# Shaping a nanobody against a BrnT family toxin

The target is a BrnT family toxin from Phenylobacterium sp.

Target sequence: MSEQETSYFEWDEGKAELNLRKHGISFDDAAYALLGLALTQESSGYEETRFTSICIAEGRLIVVVWTPRDGAIRIISARAARTNERKQYDQAIGRSASARHIGLAKGRPTIG

Starting nanobody, numbered sequentially along the chain: EVQLVESGGGLVQAGGSLRLSCVASGITISNHLMAWYRQPPGNERDWVATIIQDVKDYADSVKGRFTVSRDNAKNTLYLQMNSLEPEDTATYYCWDGNTAIWGQGTLVTVSS

A model of the two together, with the target as the first chain:
Amino acid sequence: MSEQETSYFEWDEGKAELNLRKHGISFDDAAYALLGLALTQESSGYEETRFTSICIAEGRLIVVVWTPRDGAIRIISARAARTNERKQYDQAIGRSASARHIGLAKGRPTIG
Amino acid sequence: EVQLVESGGGLVQAGGSLRLSCVASGITISNHLMAWYRQPPGNERDWVATIIQDVKDYADSVKGRFTVSRDNAKNTLYLQMNSLEPEDTATYYCWDGNTAIWGQGTLVTVSS
């Protein structure tokens, strides 16, 4: 049963290490952020269906690229949101509700 | 026109059950990030549950009692609410993360 929750998300471990080194964002944190209040768009022009989600990790806006798999979510990359993406998120969702909710939902202290 | 319409709210005794529905029109939600939020009287809108594909997550306050699900054939999102408590009293809203659209809400009142 515990493996079931972690097996809903998958990724390449090498890419996860590279992403953490390059962007400072673990794929574990990206997975958790995806399940919060996220603004999601389908990406076109790829052979497989891909989605881009603007969401919150540890009080900061991030962008997660992912693709659906049979009963799972494969995380491809995660990076900090750019100014344009931050504005898009704020327009769609509204700042005050999102910030307060995310803090309470995590229940874990954040560093920095 | 794209719309999300919630239904199934009402008055229920503590310990009871309700199933909320959110019917989508003008869009297909089968691959969408969908969520339920609730707004208790006089309070901010709180996250309840999210579903992406078959991956589901819940606020701690409802975990084990509430279940989110989706019926793609009916283009409908559900929230099964069991073991209801007075603190679950709120207006419940459906959210489509891909279109950034909220439903109009359905009121749930739980009496002791």

All structures and all shifts in binding described here come from computation, and none has been checked by experiment.

## CDR3 and the target's strands

What does N98T do in the nanobody's CDR3? The candidate is predicted to bind more weakly. Asn98 rests against the target's Thr40, and with threonine there the complex cannot be placed reliably. Threonine branches close to the backbone and may fit less comfortably. The starting design remains the incumbent.

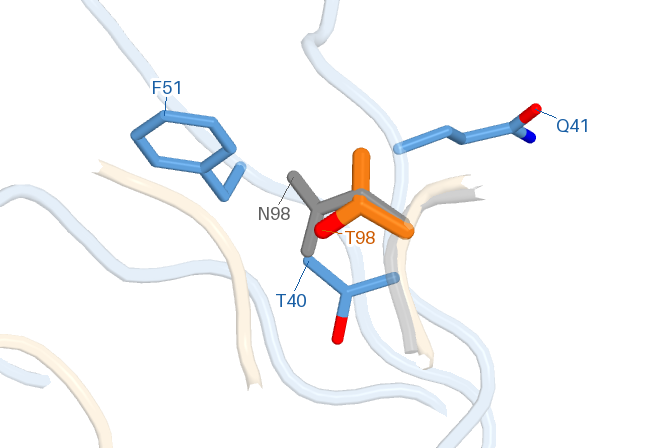
N98T near the target's Thr40, Gln41 and Phe51, with the old side chain in gray, the new one in orange and target residues in blue. Dashes in these pictures mark polar contacts in a single prediction; the description keeps to bonds found in a majority of the models.

How do Y58L and N98F fare together? Computed binding goes up, and this becomes the incumbent. Phe98 reaches beyond the target's Thr40 to Gln41 and Phe51, the pose shifts, and the binder's Ala100 gains a backbone hydrogen bond to the target's Ser96. Position 58, in CDR2, makes no consistent contact before or after, so the new aromatic ring is the likelier cause, though it is not tested alone.

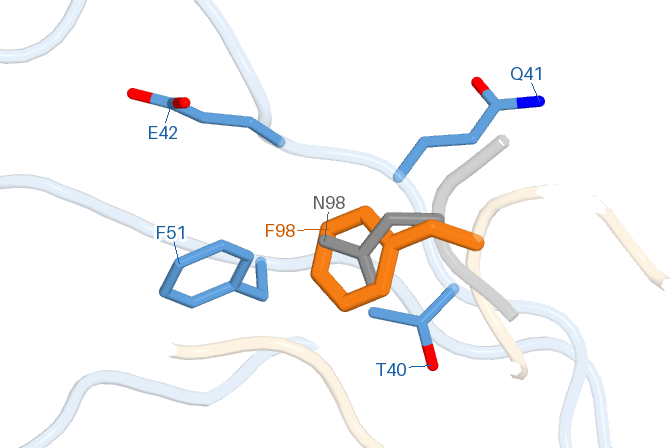
N98F with the target's Thr40, Gln41, Glu42 and Phe51.

## CDR2 and the neighbouring loops

What comes of combining I52M, Q53I and G97A? The set is predicted to be severely damaging and is dropped. In the incumbent, Ile52 and Gln53 cover a hydrophobic patch around the target's Trp66 and Ile73, while Gly97 forms a backbone-to-backbone hydrogen bond with the target's Thr40. The candidate has no dependable pose, leaving the cause open.

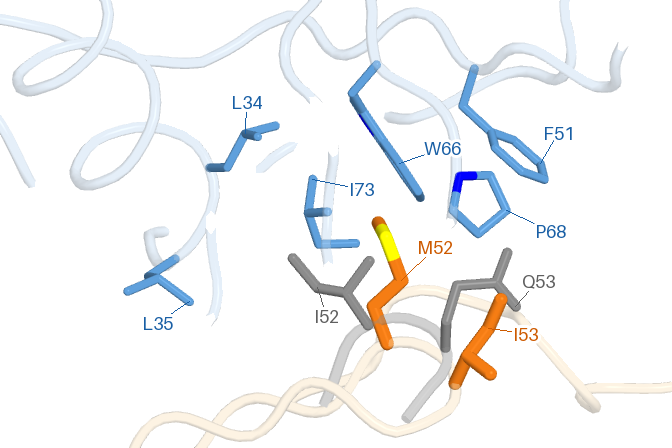
I52M and Q53I laid onto the earlier pose, near the target's Leu34, Trp66, Pro68 and Ile73.

What about L33E, Q53I and D57I? This candidate is predicted to bind more tightly and takes over as incumbent. Ile53 lies against the target's Phe51 and Pro68. Where Asp57 met only the target's Leu35, Ile57 adds Tyr8, Phe9 and Pro109, and an uncharged side chain plausibly suits that oily surface. Glu33, in CDR1, only grazes the target, as leucine did.

The pose also moves, bringing framework residues Tyr37 and Arg45 onto the target's Ile102, and Trp47 onto its Pro109. Hydrogen bonds from the binder's Thr50 and Ala100 are lost. No single substitution can claim the gain.

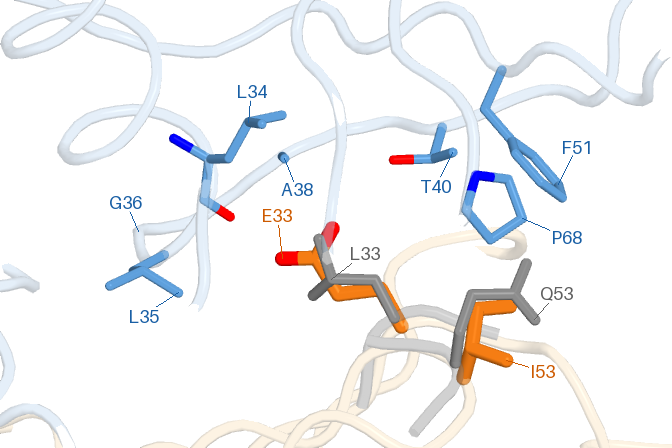
Q53I and L33E among the target's Leu34, Leu35, Thr40, Phe51 and Pro68.

Where do E33L, I53R and W95M lead? Computed binding falls sharply, so the incumbent stays. Leu33 reaches the target's Trp66, and Arg53 hydrogen-bonds to its Thr49 but leaves Phe51. In CDR3, Trp95 sat against the target's Leu37 and Ala38, which Met95 merely brushes. As the pose shifts, the binder's Tyr37, Trp47 and Val55 also lose hydrophobic contacts, and the new interactions apparently do not compensate.

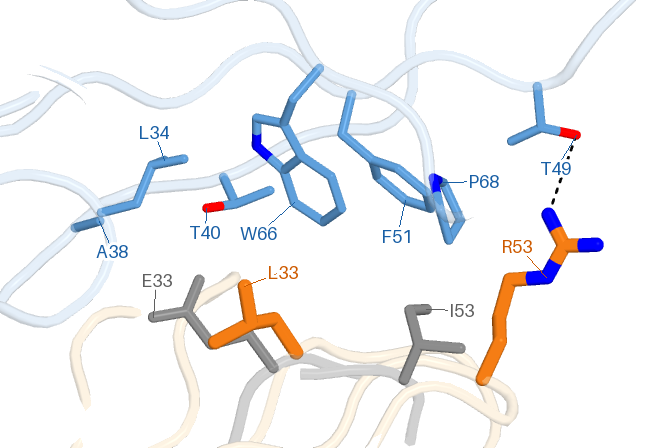
I53R and E33L with the target's Thr49, Phe51, Trp66 and Pro68.

## Around the target's Leu37, Ala38 and Thr40

What happens with I57V and G97F? The pair is predicted to be tolerated, with no clear gain, and the incumbent is kept. The shorter Val57 lets go of the target's Phe9. Phe97 preserves the backbone bond to the target's Thr40 and adds contact with Gly36 and Ala38, while the binder's Thr50 regains its hydrogen bond to the target's Leu35 backbone. Gains and losses may cancel.

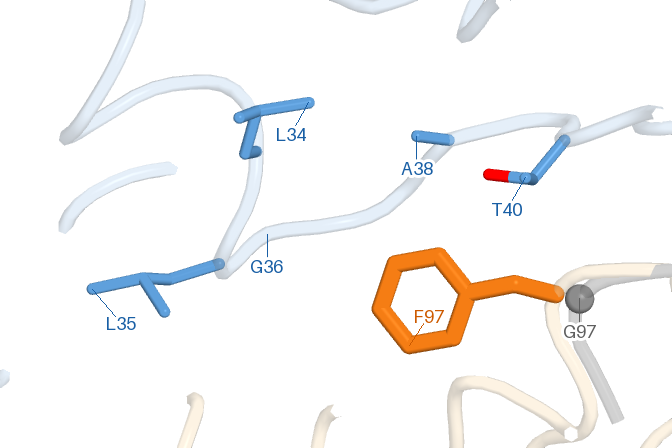
G97F beside the target's Gly36, Ala38 and Thr40.

How does the nanobody respond to I52M and W95Y? Computed binding rises, and both substitutions are carried forward. Flexible Met52 keeps the target's Trp66 and Ile73 and also reaches Leu34. Tyr95 still lies on the target's Leu37 and now hydrogen-bonds to the Ala38 backbone. Tyrosine offers both a flat ring and a hydroxyl, which seems apt here, though either substitution could carry the gain.

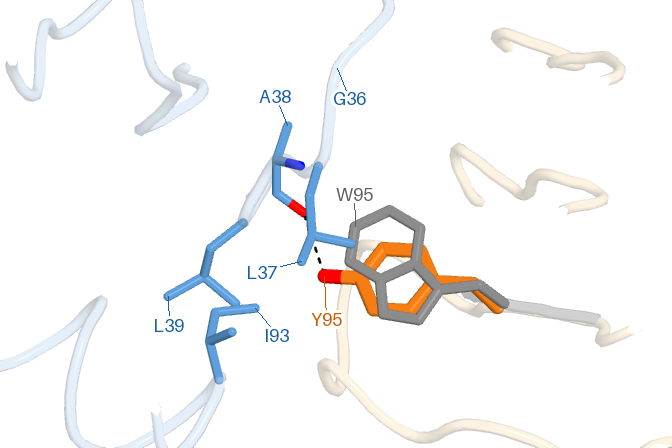
W95Y near the target's Leu37, Ala38, Leu39 and Ile93.

What does G97N do alone? It is predicted to weaken binding and is not kept. Asn97 retains the backbone bond to the target's Thr40, touches Ala38 and hydrogen-bonds to that residue's backbone, so the contacts do not explain the loss. Since phenylalanine was tolerated in an earlier pairing, the cost of taking a polar amide out of water is a likelier reason than size.

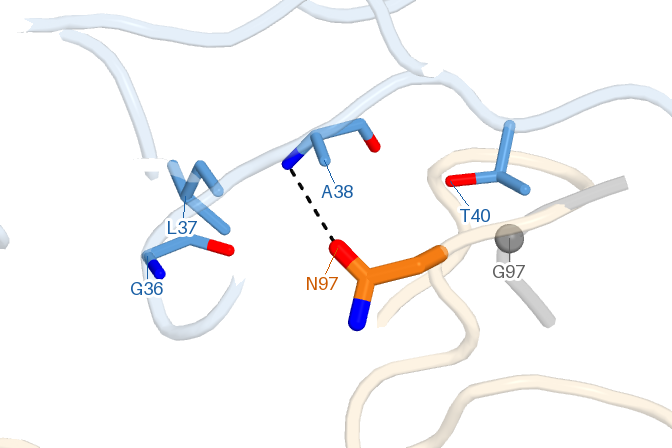
G97N next to the target's Gly36, Leu37, Ala38 and Thr40.

What if I53Q, Y95W and F98N restore the starting residues at those positions? The candidate is predicted to bind far more weakly, and the incumbent stands. Gln53 touches the same target residues as Ile53. Trp95 adds the target's Ile93 but gives up the Ala38 hydrogen bond, while Asn98 bonds to the target's Thr40 backbone but loses Gln41 and Phe51. That points tentatively to the CDR3 substitutions.

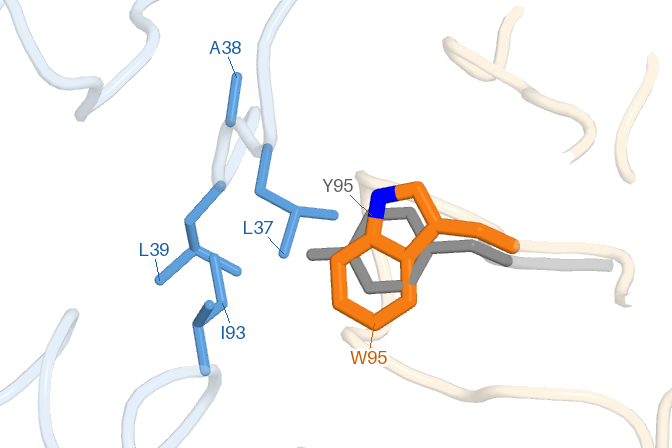
Y95W with the target's Leu37, Ala38, Leu39 and Ile93.

And G97A by itself? It is predicted to be advantageous and joins the incumbent. Ala97 makes the same backbone bond to the target's Thr40 as glycine, with no new contact to explain the gain. Alanine may steady the loop by restricting the backbone, without asparagine's polar burden. All three substitutions from the rejected I52M, Q53I and G97A set are now in the incumbent, a reminder that effects can depend on the surrounding sequence.

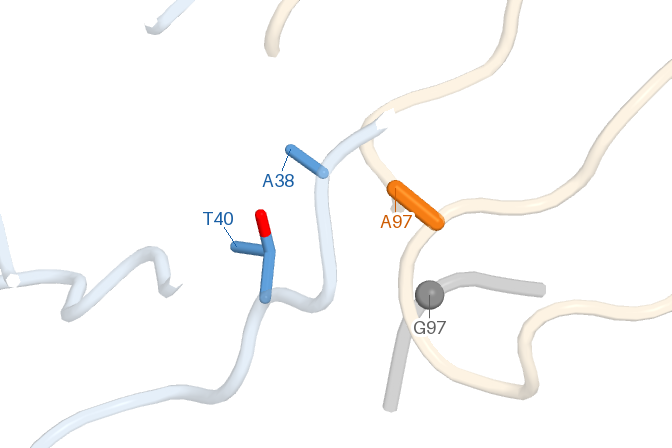
G97A beside the target's Ala38 and Thr40.

## CDR3 positions 95 and 98, alongside CDR2

What is the effect of I57E with F98Y? Computed binding drops steeply, no trustworthy pose emerges, and the incumbent holds. Glutamate puts a charge where Ile57 met the target's Tyr8, Phe9 and Leu35. Tyrosine adds a hydroxyl to the ring that lay against the target's Thr40, Gln41 and Phe51. Either could be poorly accommodated.

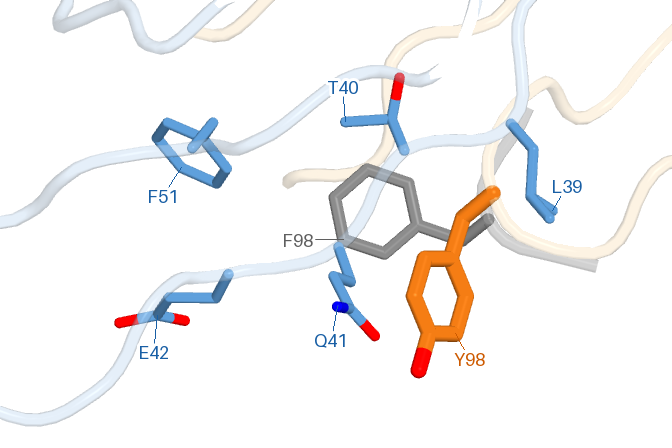
F98Y laid onto the earlier pose, near the target's Thr40, Gln41, Glu42 and Phe51.

How do L58Y and Y95I perform? They are predicted to be highly damaging and are set aside. Leu58 only skims the target's Tyr8, whereas Tyr95 covers its Leu37 and bonds to the Ala38 backbone. Isoleucine has neither ring nor hydroxyl, making position 95 the stronger suspect, although the candidate's pose is too uncertain to confirm it.

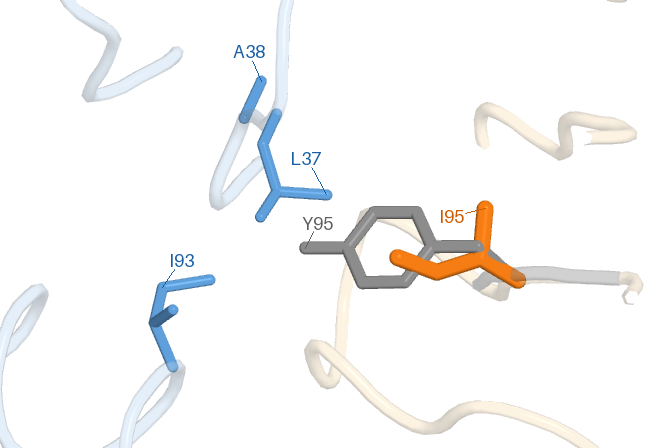
Y95I laid onto the earlier pose, with the target's Leu37, Ala38 and Ile93.

What follows from I53V and Y95S? Binding is predicted to be much weaker, and neither is kept. Valine offers less surface to the target's Phe51, Trp66 and Pro68 than Ile53 does. Serine has a hydroxyl but is probably too short to stand in for Tyr95. With no settled pose, both explanations remain inferences.

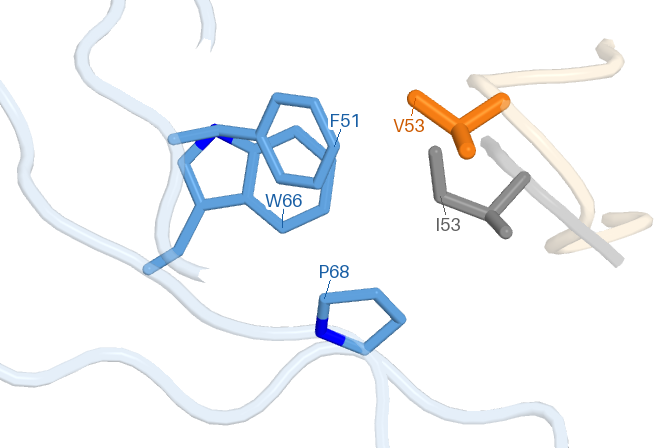
I53V near the target's Phe51, Trp66 and Pro68.

What about Y95M with F98P? Computed binding plunges, leaving the incumbent in place, and the binder's position becomes uncertain. The pair removes the rings that meet the target's Leu37 and Phe51. Proline also lacks a backbone NH and could distort the loop beside Ala97's bond to the target's Thr40.

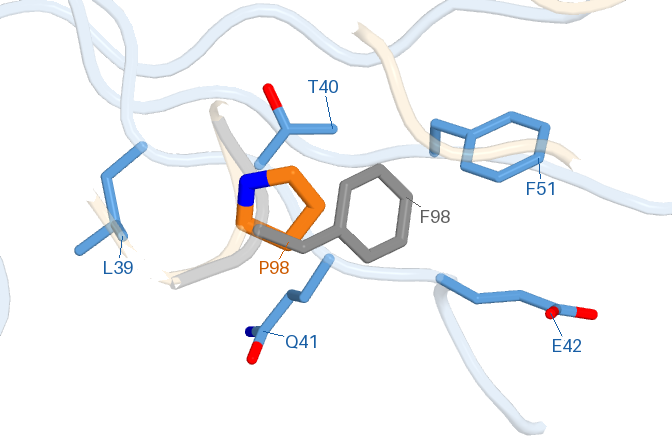
F98P laid onto the earlier pose, beside the target's Thr40, Gln41 and Phe51.

How do M52R and Y95D turn out? This pair is predicted to bind far more weakly, yields no convincing pose and is discarded. Arginine brings a charge to where Met52 met the target's Leu34, Trp66 and Ile73, and aspartate brings another toward its Leu37. Burying charges against hydrophobic side chains is usually costly.

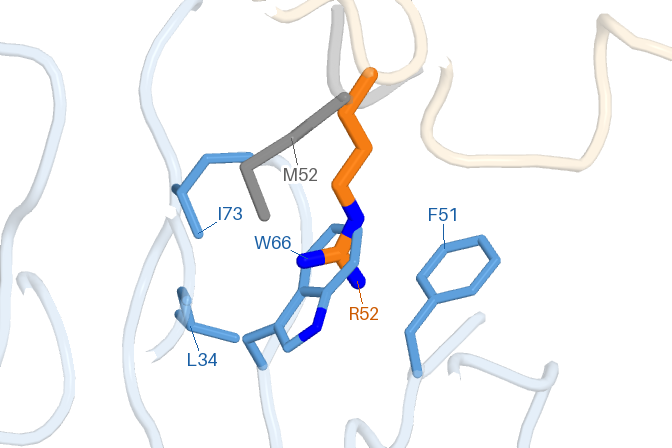
M52R laid onto the earlier pose, among the target's Leu34, Phe51, Trp66 and Ile73.

What do Y95W and F98L do? Computed binding goes down by a wide margin, so the incumbent is unchanged. Trp95 contacts the target's Leu37 and Ile93 but lacks the hydrogen bond to Ala38. Leu98 touches the target's Thr40 without reaching Gln41 or Phe51. Both replacements are hydrophobic, which suggests that shape and hydrogen bonding matter too.

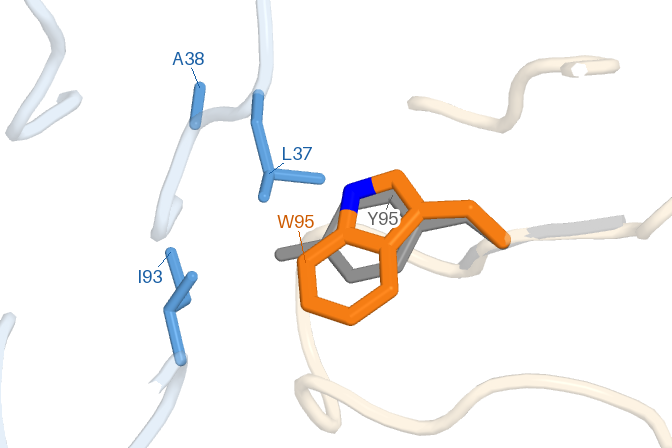
Y95W near the target's Leu37, Ala38 and Ile93, with the old binder laid onto the new pose.

## The edge of CDR2

What does L58A change? Computed binding stays about level, and the incumbent keeps Leu58. The faint contact with the target's Tyr8 disappears, while the binder's Tyr37 picks up a hydrogen bond to the target's Gly36 backbone. The leucine side chain appears to contribute little.

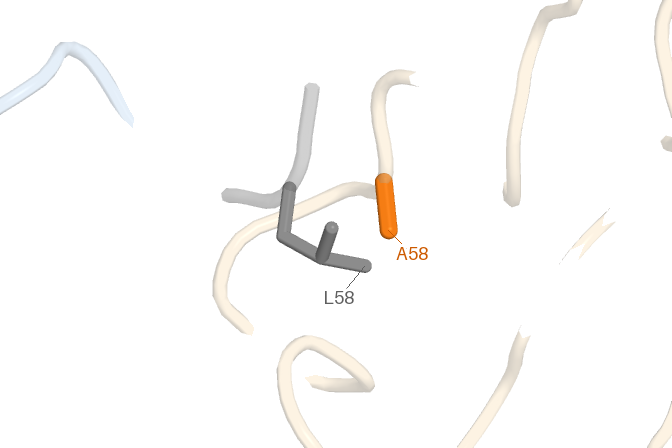
L58A, with no target residue close enough to be drawn.

## What this target wants from a binder

The best design carries L33E, I52M, Q53I, D57I, Y58L, W95Y, G97A and N98F. It is predicted to bind far more tightly than the starting nanobody, with a confidently modelled interface.

Its sequence: EVQLVESGGGLVQAGGSLRLSCVASGITISNHEMAWYRQPPGNERDWVATIMIDVKILADSVKGRFTVSRDNAKNTLYLQMNSLEPEDTATYYCYDAFTAIWGQGTLVTVSS

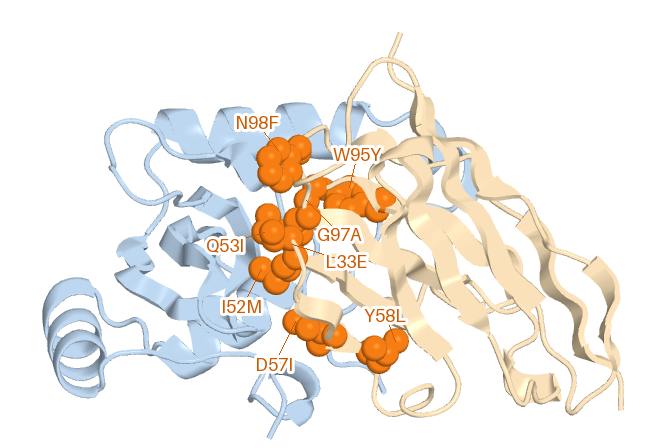
The whole final complex, with the target in pale blue, the binder in pale orange and side chains that differ from the start as orange spheres.

In CDR3, the predictions favor Tyr95 to cover the target's Leu37 and bond to the Ala38 backbone, Ala97 at the backbone pairing with Thr40, and Phe98 to span Thr40, Gln41 and Phe51. Only alanine's benefit is isolated, but every candidate that replaces Tyr95 or Phe98 fares far worse, always with more than one substitution involved.

In CDR2, they favor hydrophobic side chains: Met52 on the target's Leu34, Trp66 and Ile73, Ile53 on Phe51, Trp66 and Pro68, and Ile57 on Tyr8, Phe9 and Leu35. Position 58 accepts leucine or alanine. Elsewhere, the binder's Glu33 hydrogen-bonds to the target's Thr40, and framework residues Arg45, Trp47 and Trp102 extend the contact surface.

The predictions argue against charges at binder positions 52, 53, 57 and 95, asparagine at 97, and giving up the aromatic rings at 95 and 98. An added hydrogen bond is no guarantee of tighter computed binding, especially when hydrophobic contact is lost along the way.